# Shaping an antibody against a LysR-type domain

The target is a bacterial protein containing a LysR-type helix-turn-helix domain, a fold known for binding DNA. Its site is a helical surface running from Gln86 to Arg106, with a neighbouring patch around Lys29.

Target sequence: MEGLEIHCKVWLEREGKVVFGRGRLELLKGIQEYGSLAETARHLGMSYRAAWGRLKSSEDRLGLKLVEKVAGRGRGQRLNLTPLSQKLLQAFEELEQELTALLAARKARFDQHLDSLNNPIC

The binder is an antibody Fv. Its heavy- and light-chain residues carry the prefixes H: and L:, while target residues have none. Numbering is sequential along each chain, not by an antibody scheme.

Starting design: VH: EVQLQQSGAELVRAGSSVKMSCKASGYTSTSYTINWVKQRPGQGLEWIGYINIKYGWTKYNEKFKGKTTLTVDKSSSTAYMQLRSLTSEDSAVYFCARLDLSSPTLALDYWGQGTTLTVSS VL: DIQMTQTTSSLSASLGDRVTISCRASQDIIEFLNWYQQKPDGTVKLLIYYASKLHSGVPSRFSGSGSGTDYSLTISNLEQEDIATYFCQQSYLYPWTFGGGTKLEIK

Backbone model:
């Protein structure tokens, strides 16, 4: 099938509840870049309350902190990622890269199934 | 065109440290890692580790974890590798190579020219 | 660590020949296997990724195959510019590891 691409979504669950996934990953990346949950939420097009709720739910379900307040330079406090967050981001990015590579490489097998659907009996 | 330009050959004394560079050009994205690879004369290739150019995340081959430090200057798209406590076993050619995170290849698609390190007694 | 073995360390062939270079992994690497060419001047280039996918700009006389633990690189219609050492490398698990290399010489 020309132009089709296979994509996937992956997330971590504990006891049937989402703990971490692409959305939380984007929150943590933003906090690392901007140092602020409010600024991150703005860039992601979500409310501060929604961003806070997602971050807090992941922390609660993991039982571990993902961000920490650090005395900021200049005007107030900055948010930094904890060592756990850094490792989680790195591990999750590696997982997604590996899955994406596998799916792209396996597309030929998938296309063979679709070719049988496009091959009518005369 | 993607190019990785590495710093020049180094001749250093045993026990000292050295820092070599790998500058990327011809690619505007920061969505890649720089991987470092060691090649001793007459031997194969050893993967040392990577650094994510955008976020500074590192991963090290355990064999090199006490020997090497990978850093990056994002503003200049330059990755650095420092080797410490040099011995004759560290004499080698060191390559940097790119893993493009926006591509599903999971392979080192562009390599620098290599930096030759010679450690003298 | 996954051990990558290229049992043939050097290989001699004539122009126009078809050459096959083997690589074996110590465990199943699910086709996360790459091939690199190192020219005599030290220049390294990617040839094949994911066991059989040709990297952009690589001549079609290069091909890769294999699965599980056994992989090969084939060069058809050998040319003078193919004088090089060829390395396989697995990208399935960290640390990434390379085969010992196969040096190709043209008679």
């Amino acid at each position: 099938m020309e132009g089709l691409e296979i994509h996937c979504k992956v997330w971590l669950e504990r006891e049937g509840k989402v703990v971490f996934g692409r959305g939380r990953l984007e929150l943590l990346k933003g906090i690392q870049e901007y140092g602020s949950l409010a600024e991150t939420a703005r860039h992601l097009g979500m409310s501060y309350r929604a961003a806070w709720g997602r971050l807090k739910s992941s922390e609660d379900r993991l039982g571990l902190k993902l961000v920490e307040k650090v005395a900021g330079r200049g005007r107030g406090q900055r948010l930094n990622l904890t060592p756990l967050s850094q490792k989680l981001l790195q591990a999750f990015e590696e997982l997604e890269q590996e899955l994406t590579a596998l799916l792209a490489a396996r597309k030929a097998r998938f296309d063979q199934h679709l070719d049988s659907l496009n091959n009518p009996i005369c | 065109e993607v190019q990785l330009q590495q710093s020049g050959a180094e001749l250093v004394r045993a026990g000292s440290s050295v820092k070599m560079s790998c500058k990327a050009s011809g690619y505007t994205s920061t969505s890649y890692t720089i991987n470092w690879v060691k090649q001793r004369p007459g031997q194969g290739l050893e993967w040392i580790g990577y650094i994510n150019i955008k976020y500074g995340w590192t991963k090290y081959n355990e064999k090199f974890k006490g020997k090497t430090t990978l850093t990056v200057d994002k503003s200049s798209s330059t990755a650095y590798m420092q080797l410490r406590s040099l011995t004759s076993e560290d004499s080698a050619v060191y390559f940097c190579a790119r893993l493009d995170l926006s591509s599903p290849t999971l392979a080192l698609d562009y390599w620098g020219q290599g930096t030759t390190l010679t450690v003298s007694s | 660590d996954i051990q990558m073995t290229q049992t043939t360390s050097s290989l001699s062939a004539s122009l126009g020949d078809r050459v096959t270079i083997s690589c074996r992994a110590s465990q199943d690497i699910i086709e996360f296997l790459n091939w690199y060419q190192q020219k005599p001047d030290g220049t390294v280039k990617l040839l094949i990724y994911y066991a059989s996918k040709l990297h952009s700009g690589v001549p079609s006389r290069f091909s890769g195959s294999g699965s599980g633990t056994d992989y090969s690189l084939t060069i058809s219609n050998l040319e003078q510019e193919d004088i090089a050492t060829y390395f396989c490398q697995q990208s399935y698990l960290y640390p990434w590891t390379f085969g010992g290399g196969t040096k190709l010489e043209i008679k």

All structures and binding outcomes here are computed, not measured. Each variant is built on the best design so far and compared with it.

## The tyrosines and CDR-H3

Q: H:Tyr50 hydrogen-bonds to Gln90 and Glu94, L:Tyr50 rests on Ala105 and hydrogen-bonds to Arg106, and L:Tyr94 lies against Glu94. Might the H:Tyr50→Phe + L:Tyr50→Phe + L:Tyr94→Phe variant be expected to bind more poorly?

A: Yes, far poorer binding is expected, and no reliable docking emerges. Phenylalanine keeps the ring but lacks the hydroxyl, so lost hydrogen bonds are a plausible cause, though no single mutation can be blamed.

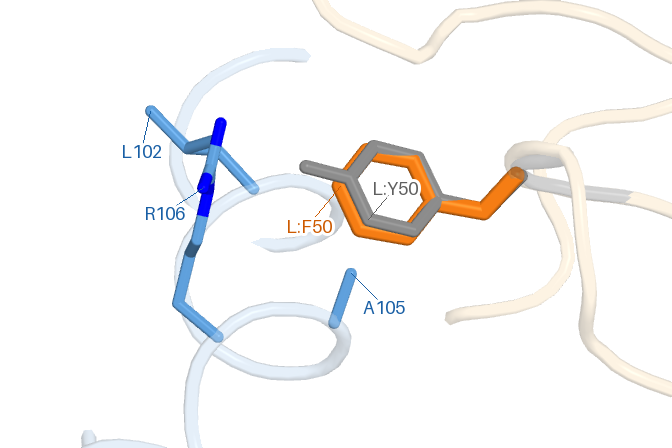
L:Tyr50→Phe, laid onto the earlier pose near Leu102, Ala105 and Arg106, with the old side chain gray, the new one orange and target residues blue. Only one of the repeated predictions is pictured each time, with dashes for its possible hydrogen bonds; the description keeps to bonds found in a majority of the models.

Q: H:Leu101, in CDR-H3, only grazes Gln97. Would predicted binding be better or worse after H:Leu101→Asn?

A: Neither, it should be similar, so leucine stays. The asparagine hydrogen-bonds to Gln97, as does the backbone of H:Asp100. These bonds may merely replace ones the polar groups could make with water.

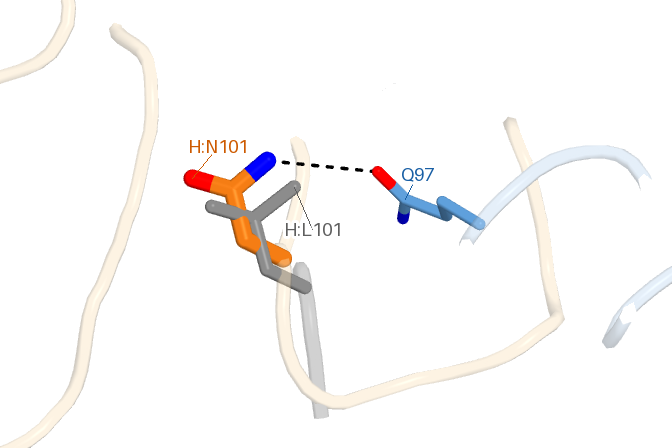
H:Leu101→Asn beside Gln97.

Q: Suppose someone swaps in L:Tyr50→Leu, replacing the CDR-L2 ring that meets Ala105 and Arg106. Would that be a predicted upgrade?

A: Yes, an upgrade, and it becomes the best design so far. Leucine gives up the Arg106 hydrogen bond and settles against Ala101, while the backbone bond to Gln97 shifts from H:Ser103 to H:Leu101. A smaller aliphatic side chain may fit this alanine-rich stretch more closely.

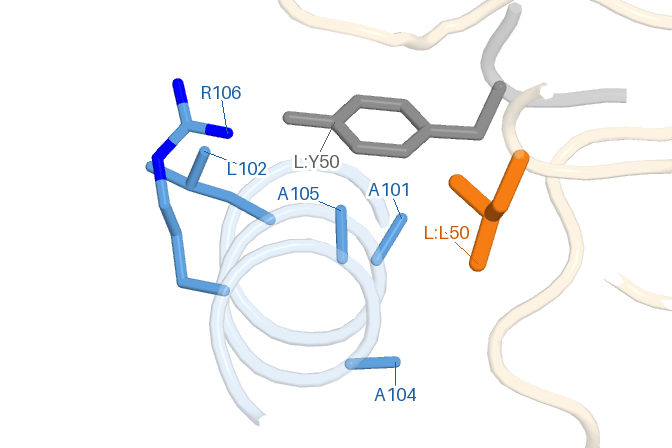
L:Tyr50→Leu with Ala101, Leu102, Ala104, Ala105 and Arg106.

## The heavy-chain loops

Q: H:Tyr55 leans on Lys29 and Gln32, H:Pro104 on Thr100 and Ala104, and H:Leu106 on Gln97, Glu98 and Ala101. Might H:Tyr55→Asn + H:Pro104→Gly + H:Leu106→Phe be expected to weaken binding?

A: Yes, greatly, and the model cannot place the antibody with confidence. The variant removes a ring, loosens CDR-H3 and adds bulk against the helix, any of which could be responsible.

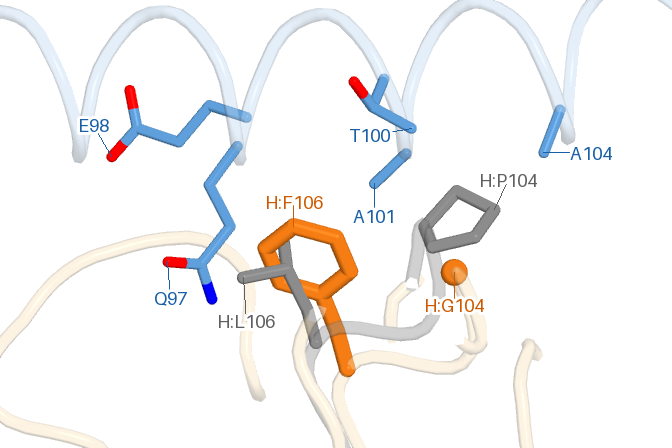
H:Leu106→Phe and H:Pro104→Gly with Gln97, Glu98, Thr100, Ala101 and Ala104.

Q: Would predicted binding be better or worse after H:Leu106→Ile, changing only the residue nestled among Gln97, Glu98 and Ala101?

A: Much worse, apparently, with no dependable binding position. Isoleucine matches leucine in size but branches closer to the backbone, which suggests that exact shape matters here.

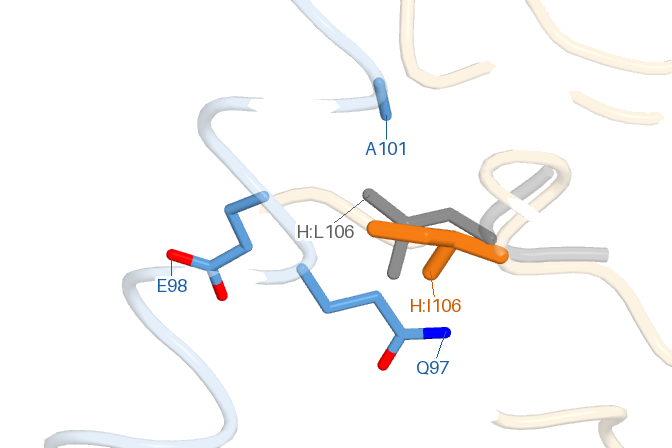
H:Leu106→Ile near Gln97, Glu98 and Ala101.

Q: Suppose someone puts H:Leu106→Phe alone into that same hollow. Would it be a predicted upgrade?

A: No, a large downgrade, again without a convincing complex. The ring is probably too big or too flat for the space. This mutation could by itself account for the earlier triple variant's result, so the other two remain unjudged.

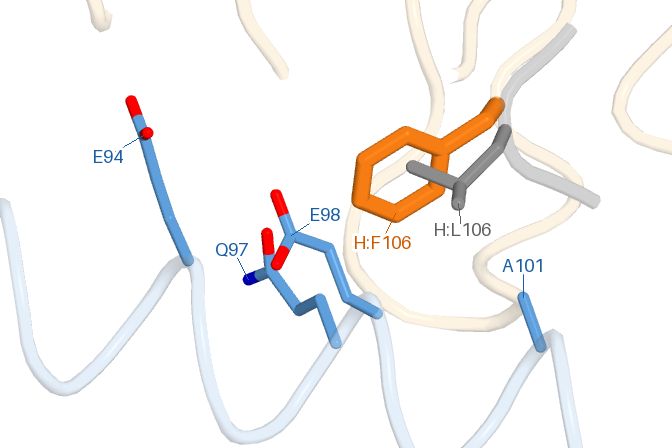
H:Leu106→Phe near Glu94, Gln97, Glu98 and Ala101.

Q: H:Trp57 hydrogen-bonds to Gln86 and covers Leu89, Gln90 and Glu93. H:Tyr50 bonds to Gln90 and Glu94, and H:Pro104 meets Thr100 and Ala104. Might H:Tyr50→Trp + H:Trp57→Arg + H:Pro104→Val be expected to bind more poorly?

A: Yes, far more poorly, and the docking becomes uncertain. Arginine is unlikely to reproduce tryptophan's broad nonpolar face, and the tyrosine hydroxyl and rigid proline vanish too. Their effects cannot be separated.

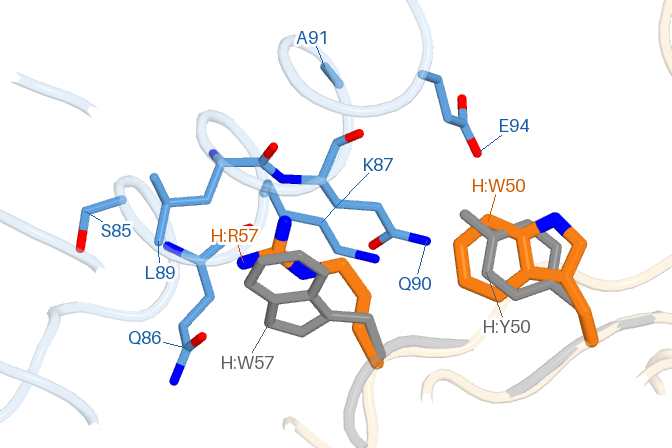
H:Trp57→Arg and H:Tyr50→Trp, laid onto the earlier pose near Gln86, Leu89, Gln90 and Glu94.

Q: H:Asn52, in CDR-H2, hydrogen-bonds to Glu93. Would predicted binding be better or worse after H:Asn52→Arg?

A: Better, and this is now the best design so far. Arginine lies along Glu93 and forms a salt bridge with it. That pairing seems to outweigh any repulsion from the nearby Lys29.

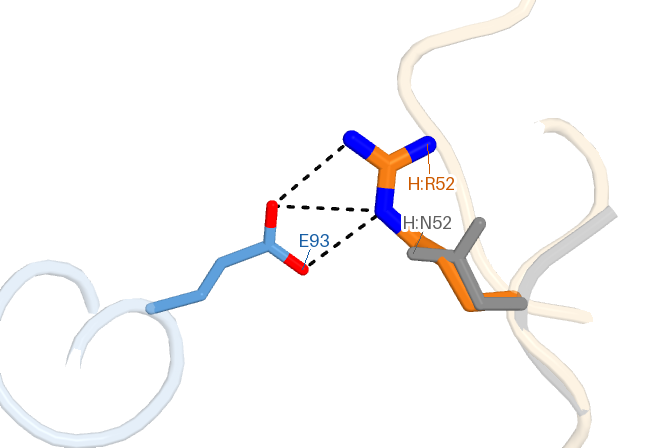
H:Asn52→Arg beside Glu93.

## Around Thr100 to Arg106

Q: L:Ile30, in CDR-L1, brushes Leu102 and Arg106. Suppose someone swaps in L:Ile30→Gln. Would that be a predicted upgrade?

A: No, a downgrade, so it is set aside. Glutamine hydrogen-bonds to Arg106, L:Glu31 gains a salt bridge with Arg109, and H:Tyr50 presses against Glu94. These gains do not explain the decline.

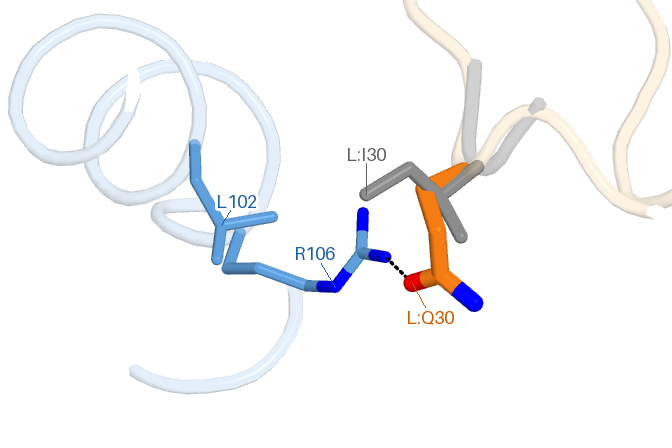
L:Ile30→Gln with Leu102 and Arg106.

Q: H:Pro104 sits against Thr100 and Ala104. Might the H:Pro104→Arg variant be expected to bind more poorly?

A: Yes, poorer binding is expected. Arginine keeps both contacts and reaches the backbone of Ile6 with a hydrogen bond. Losing proline's rigidity may offset that gain, but the contacts alone give no reason.

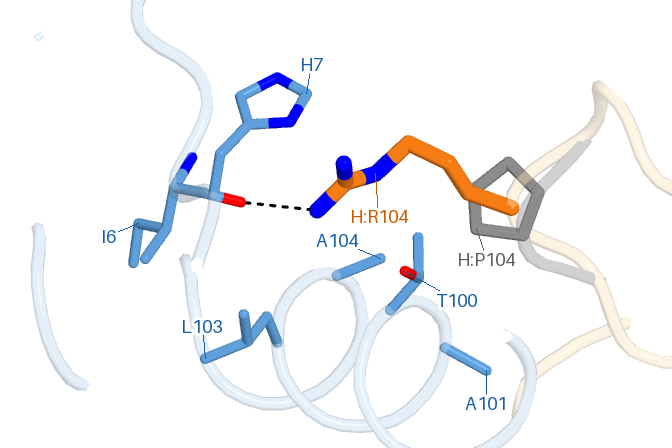
H:Pro104→Arg with Ile6, His7, Thr100 and Ala104.

Q: H:Lys59 forms a salt bridge with Glu94, L:Ile30 skims Leu102 and Arg106, and L:Leu50 now sits only lightly by Ala101, Ala104 and Ala105. Would predicted binding be better or worse after H:Lys59→Arg + L:Ile30→Trp + L:Leu50→Met?

A: Much worse, apparently, and no trustworthy arrangement is found. All three side chains grow larger or longer, so crowding is possible, but its source is unresolved.

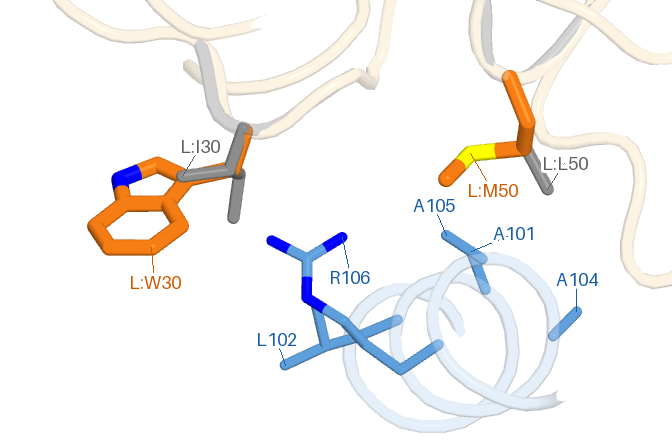
L:Ile30→Trp and L:Leu50→Met, laid onto the earlier pose near Ala101, Leu102, Ala104, Ala105 and Arg106.

Q: H:Thr105, in CDR-H3, makes no consistent contact with the target. Would swapping in H:Thr105→Ser be a predicted upgrade?

A: No, more of a wash, and threonine stays. Serine does not engage the target either, so the missing methyl group probably matters little.

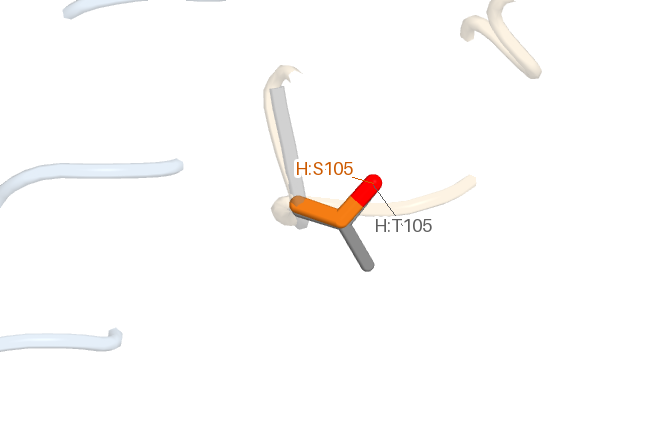
H:Thr105→Ser, with no target residue close enough to draw.

## Both chains along the helix

Q: H:Tyr50 bonds to Gln90 and Glu94, L:Phe32 lies over Ala101 and Leu102, and L:Tyr94 just reaches Glu94 and Glu98. Might H:Tyr50→Gly + L:Phe32→Leu + L:Tyr94→Leu be expected to weaken binding?

A: Yes, severely, leaving the antibody's position in doubt. Glycine removes the side chain that bonds to Gln90 and Glu94, a plausible cause, though two other rings disappear with it.

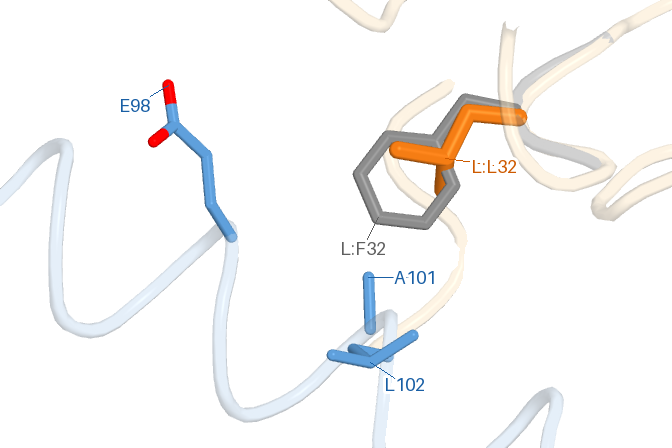
L:Phe32→Leu, laid onto the earlier pose near Glu98, Ala101 and Leu102.

Q: L:Phe32 covers Ala101 and Leu102, while L:Ile30 is loosely beside Leu102 and Arg106, and L:Leu50 beside Ala101, Ala104 and Ala105. Would predicted binding be better or worse after L:Ile30→Gln + L:Phe32→Ile + L:Leu50→Ile?

A: Better, and all three carry forward in the best design so far. L:Gln30 rests on Leu102 and hydrogen-bonds to Arg106, L:Ile32 keeps hold of Ala101 and Leu102, and L:Ile50 fits against Ala105. H:Tyr50 also closes in on Glu94. Compact neighbours may let the glutamine sit better than it does as a lone mutation, but the credit belongs to the set.

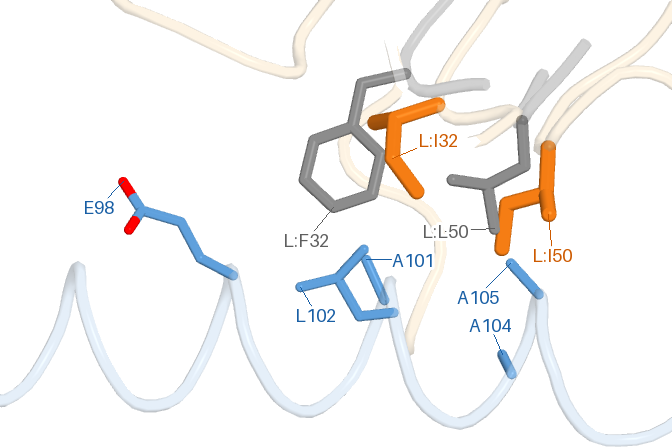
L:Phe32→Ile and L:Leu50→Ile with Glu98, Ala101, Leu102, Ala104 and Ala105.

Q: H:Tyr50 engages Gln90 and Glu94, L:Ile50 touches Ala105, and L:Tyr92 has no lasting target contact. Suppose someone swaps in H:Tyr50→His + L:Ile50→Met + L:Tyr92→Met. Would that be a predicted upgrade?

A: No, a steep downgrade, with no credible docking. Histidine may be too short to make tyrosine's hydrogen bonds. However, L:Met50 also appears in an earlier variant with a similar result, so the cause stays open.

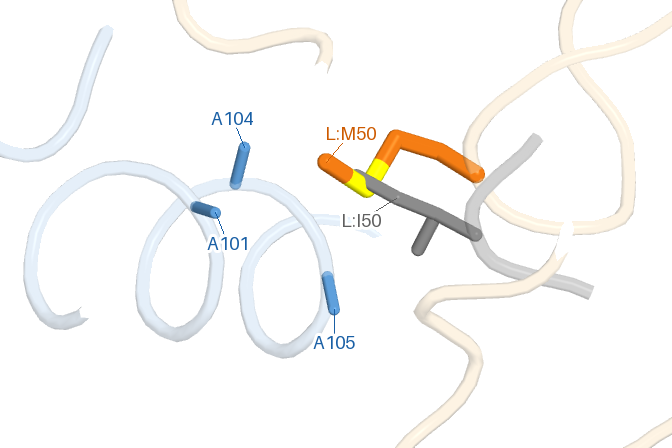
L:Ile50→Met near Ala101, Ala104 and Ala105.

Q: With the light chain remodelled, H:Pro104 still meets Thr100 and Ala104. Might H:Pro104→Arg be expected to bind more poorly in this setting?

A: No; predicted binding is similar, and proline stays. Arginine hydrogen-bonds to His7 and the Ile6 backbone and lies against His7 and Thr100, while L:Ile50 picks up Ala104. The added contacts may now just repay the lost rigidity.

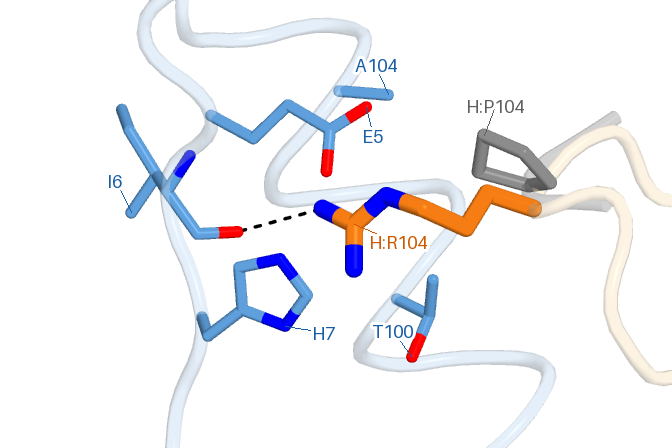
H:Pro104→Arg with Glu5, Ile6, His7, Thr100 and Ala104.

## The whole interface

The best design overall differs from the start by H:Asn52→Arg + L:Ile30→Gln + L:Phe32→Ile + L:Tyr50→Ile. It is predicted to bind far better, although its modelled interface is only moderately certain.

Final design: VH: EVQLQQSGAELVRAGSSVKMSCKASGYTSTSYTINWVKQRPGQGLEWIGYIRIKYGWTKYNEKFKGKTTLTVDKSSSTAYMQLRSLTSEDSAVYFCARLDLSSPTLALDYWGQGTTLTVSS VL: DIQMTQTTSSLSASLGDRVTISCRASQDIQEILNWYQQKPDGTVKLLIYIASKLHSGVPSRFSGSGSGTDYSLTISNLEQEDIATYFCQQSYLYPWTFGGGTKLEIK

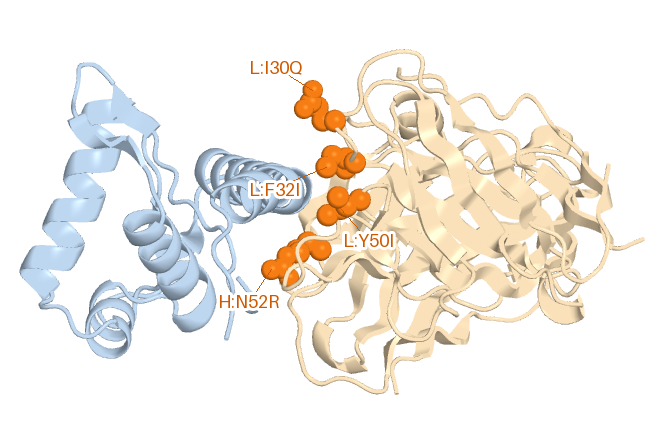
The final complex, with the target pale blue, the binder pale orange and side chains that differ from the start as orange spheres.

At the polar end of the site, the predictions favor positive charges facing the glutamates: H:Arg52 at Glu93 and H:Lys59 at Glu94. Aromatic residues surround them, with H:Tyr50 bonding to Gln90 and Glu94, H:Trp57 covering Leu89, H:Tyr55 against Lys29 and Gln32, and L:Tyr94 beside Glu94. Every variant replacing one of these rings fares badly, though always with other mutations present.

In the middle, the clearest preference is for H:Leu106, where neither isoleucine nor phenylalanine is tolerated. Nearby, arginine offers no advantage over H:Pro104.

Over Ala101, Leu102 and Ala105, the predictions favor compact aliphatic side chains such as L:Ile32 and L:Ile50. Arg106 takes polar partners, L:Glu31 and L:Gln30, with the glutamine favored only alongside those isoleucines. The predictions argue against reshaping H:Leu106, replacing several of the polar end's rings at once, and counting on an extra hydrogen bond alone to improve binding.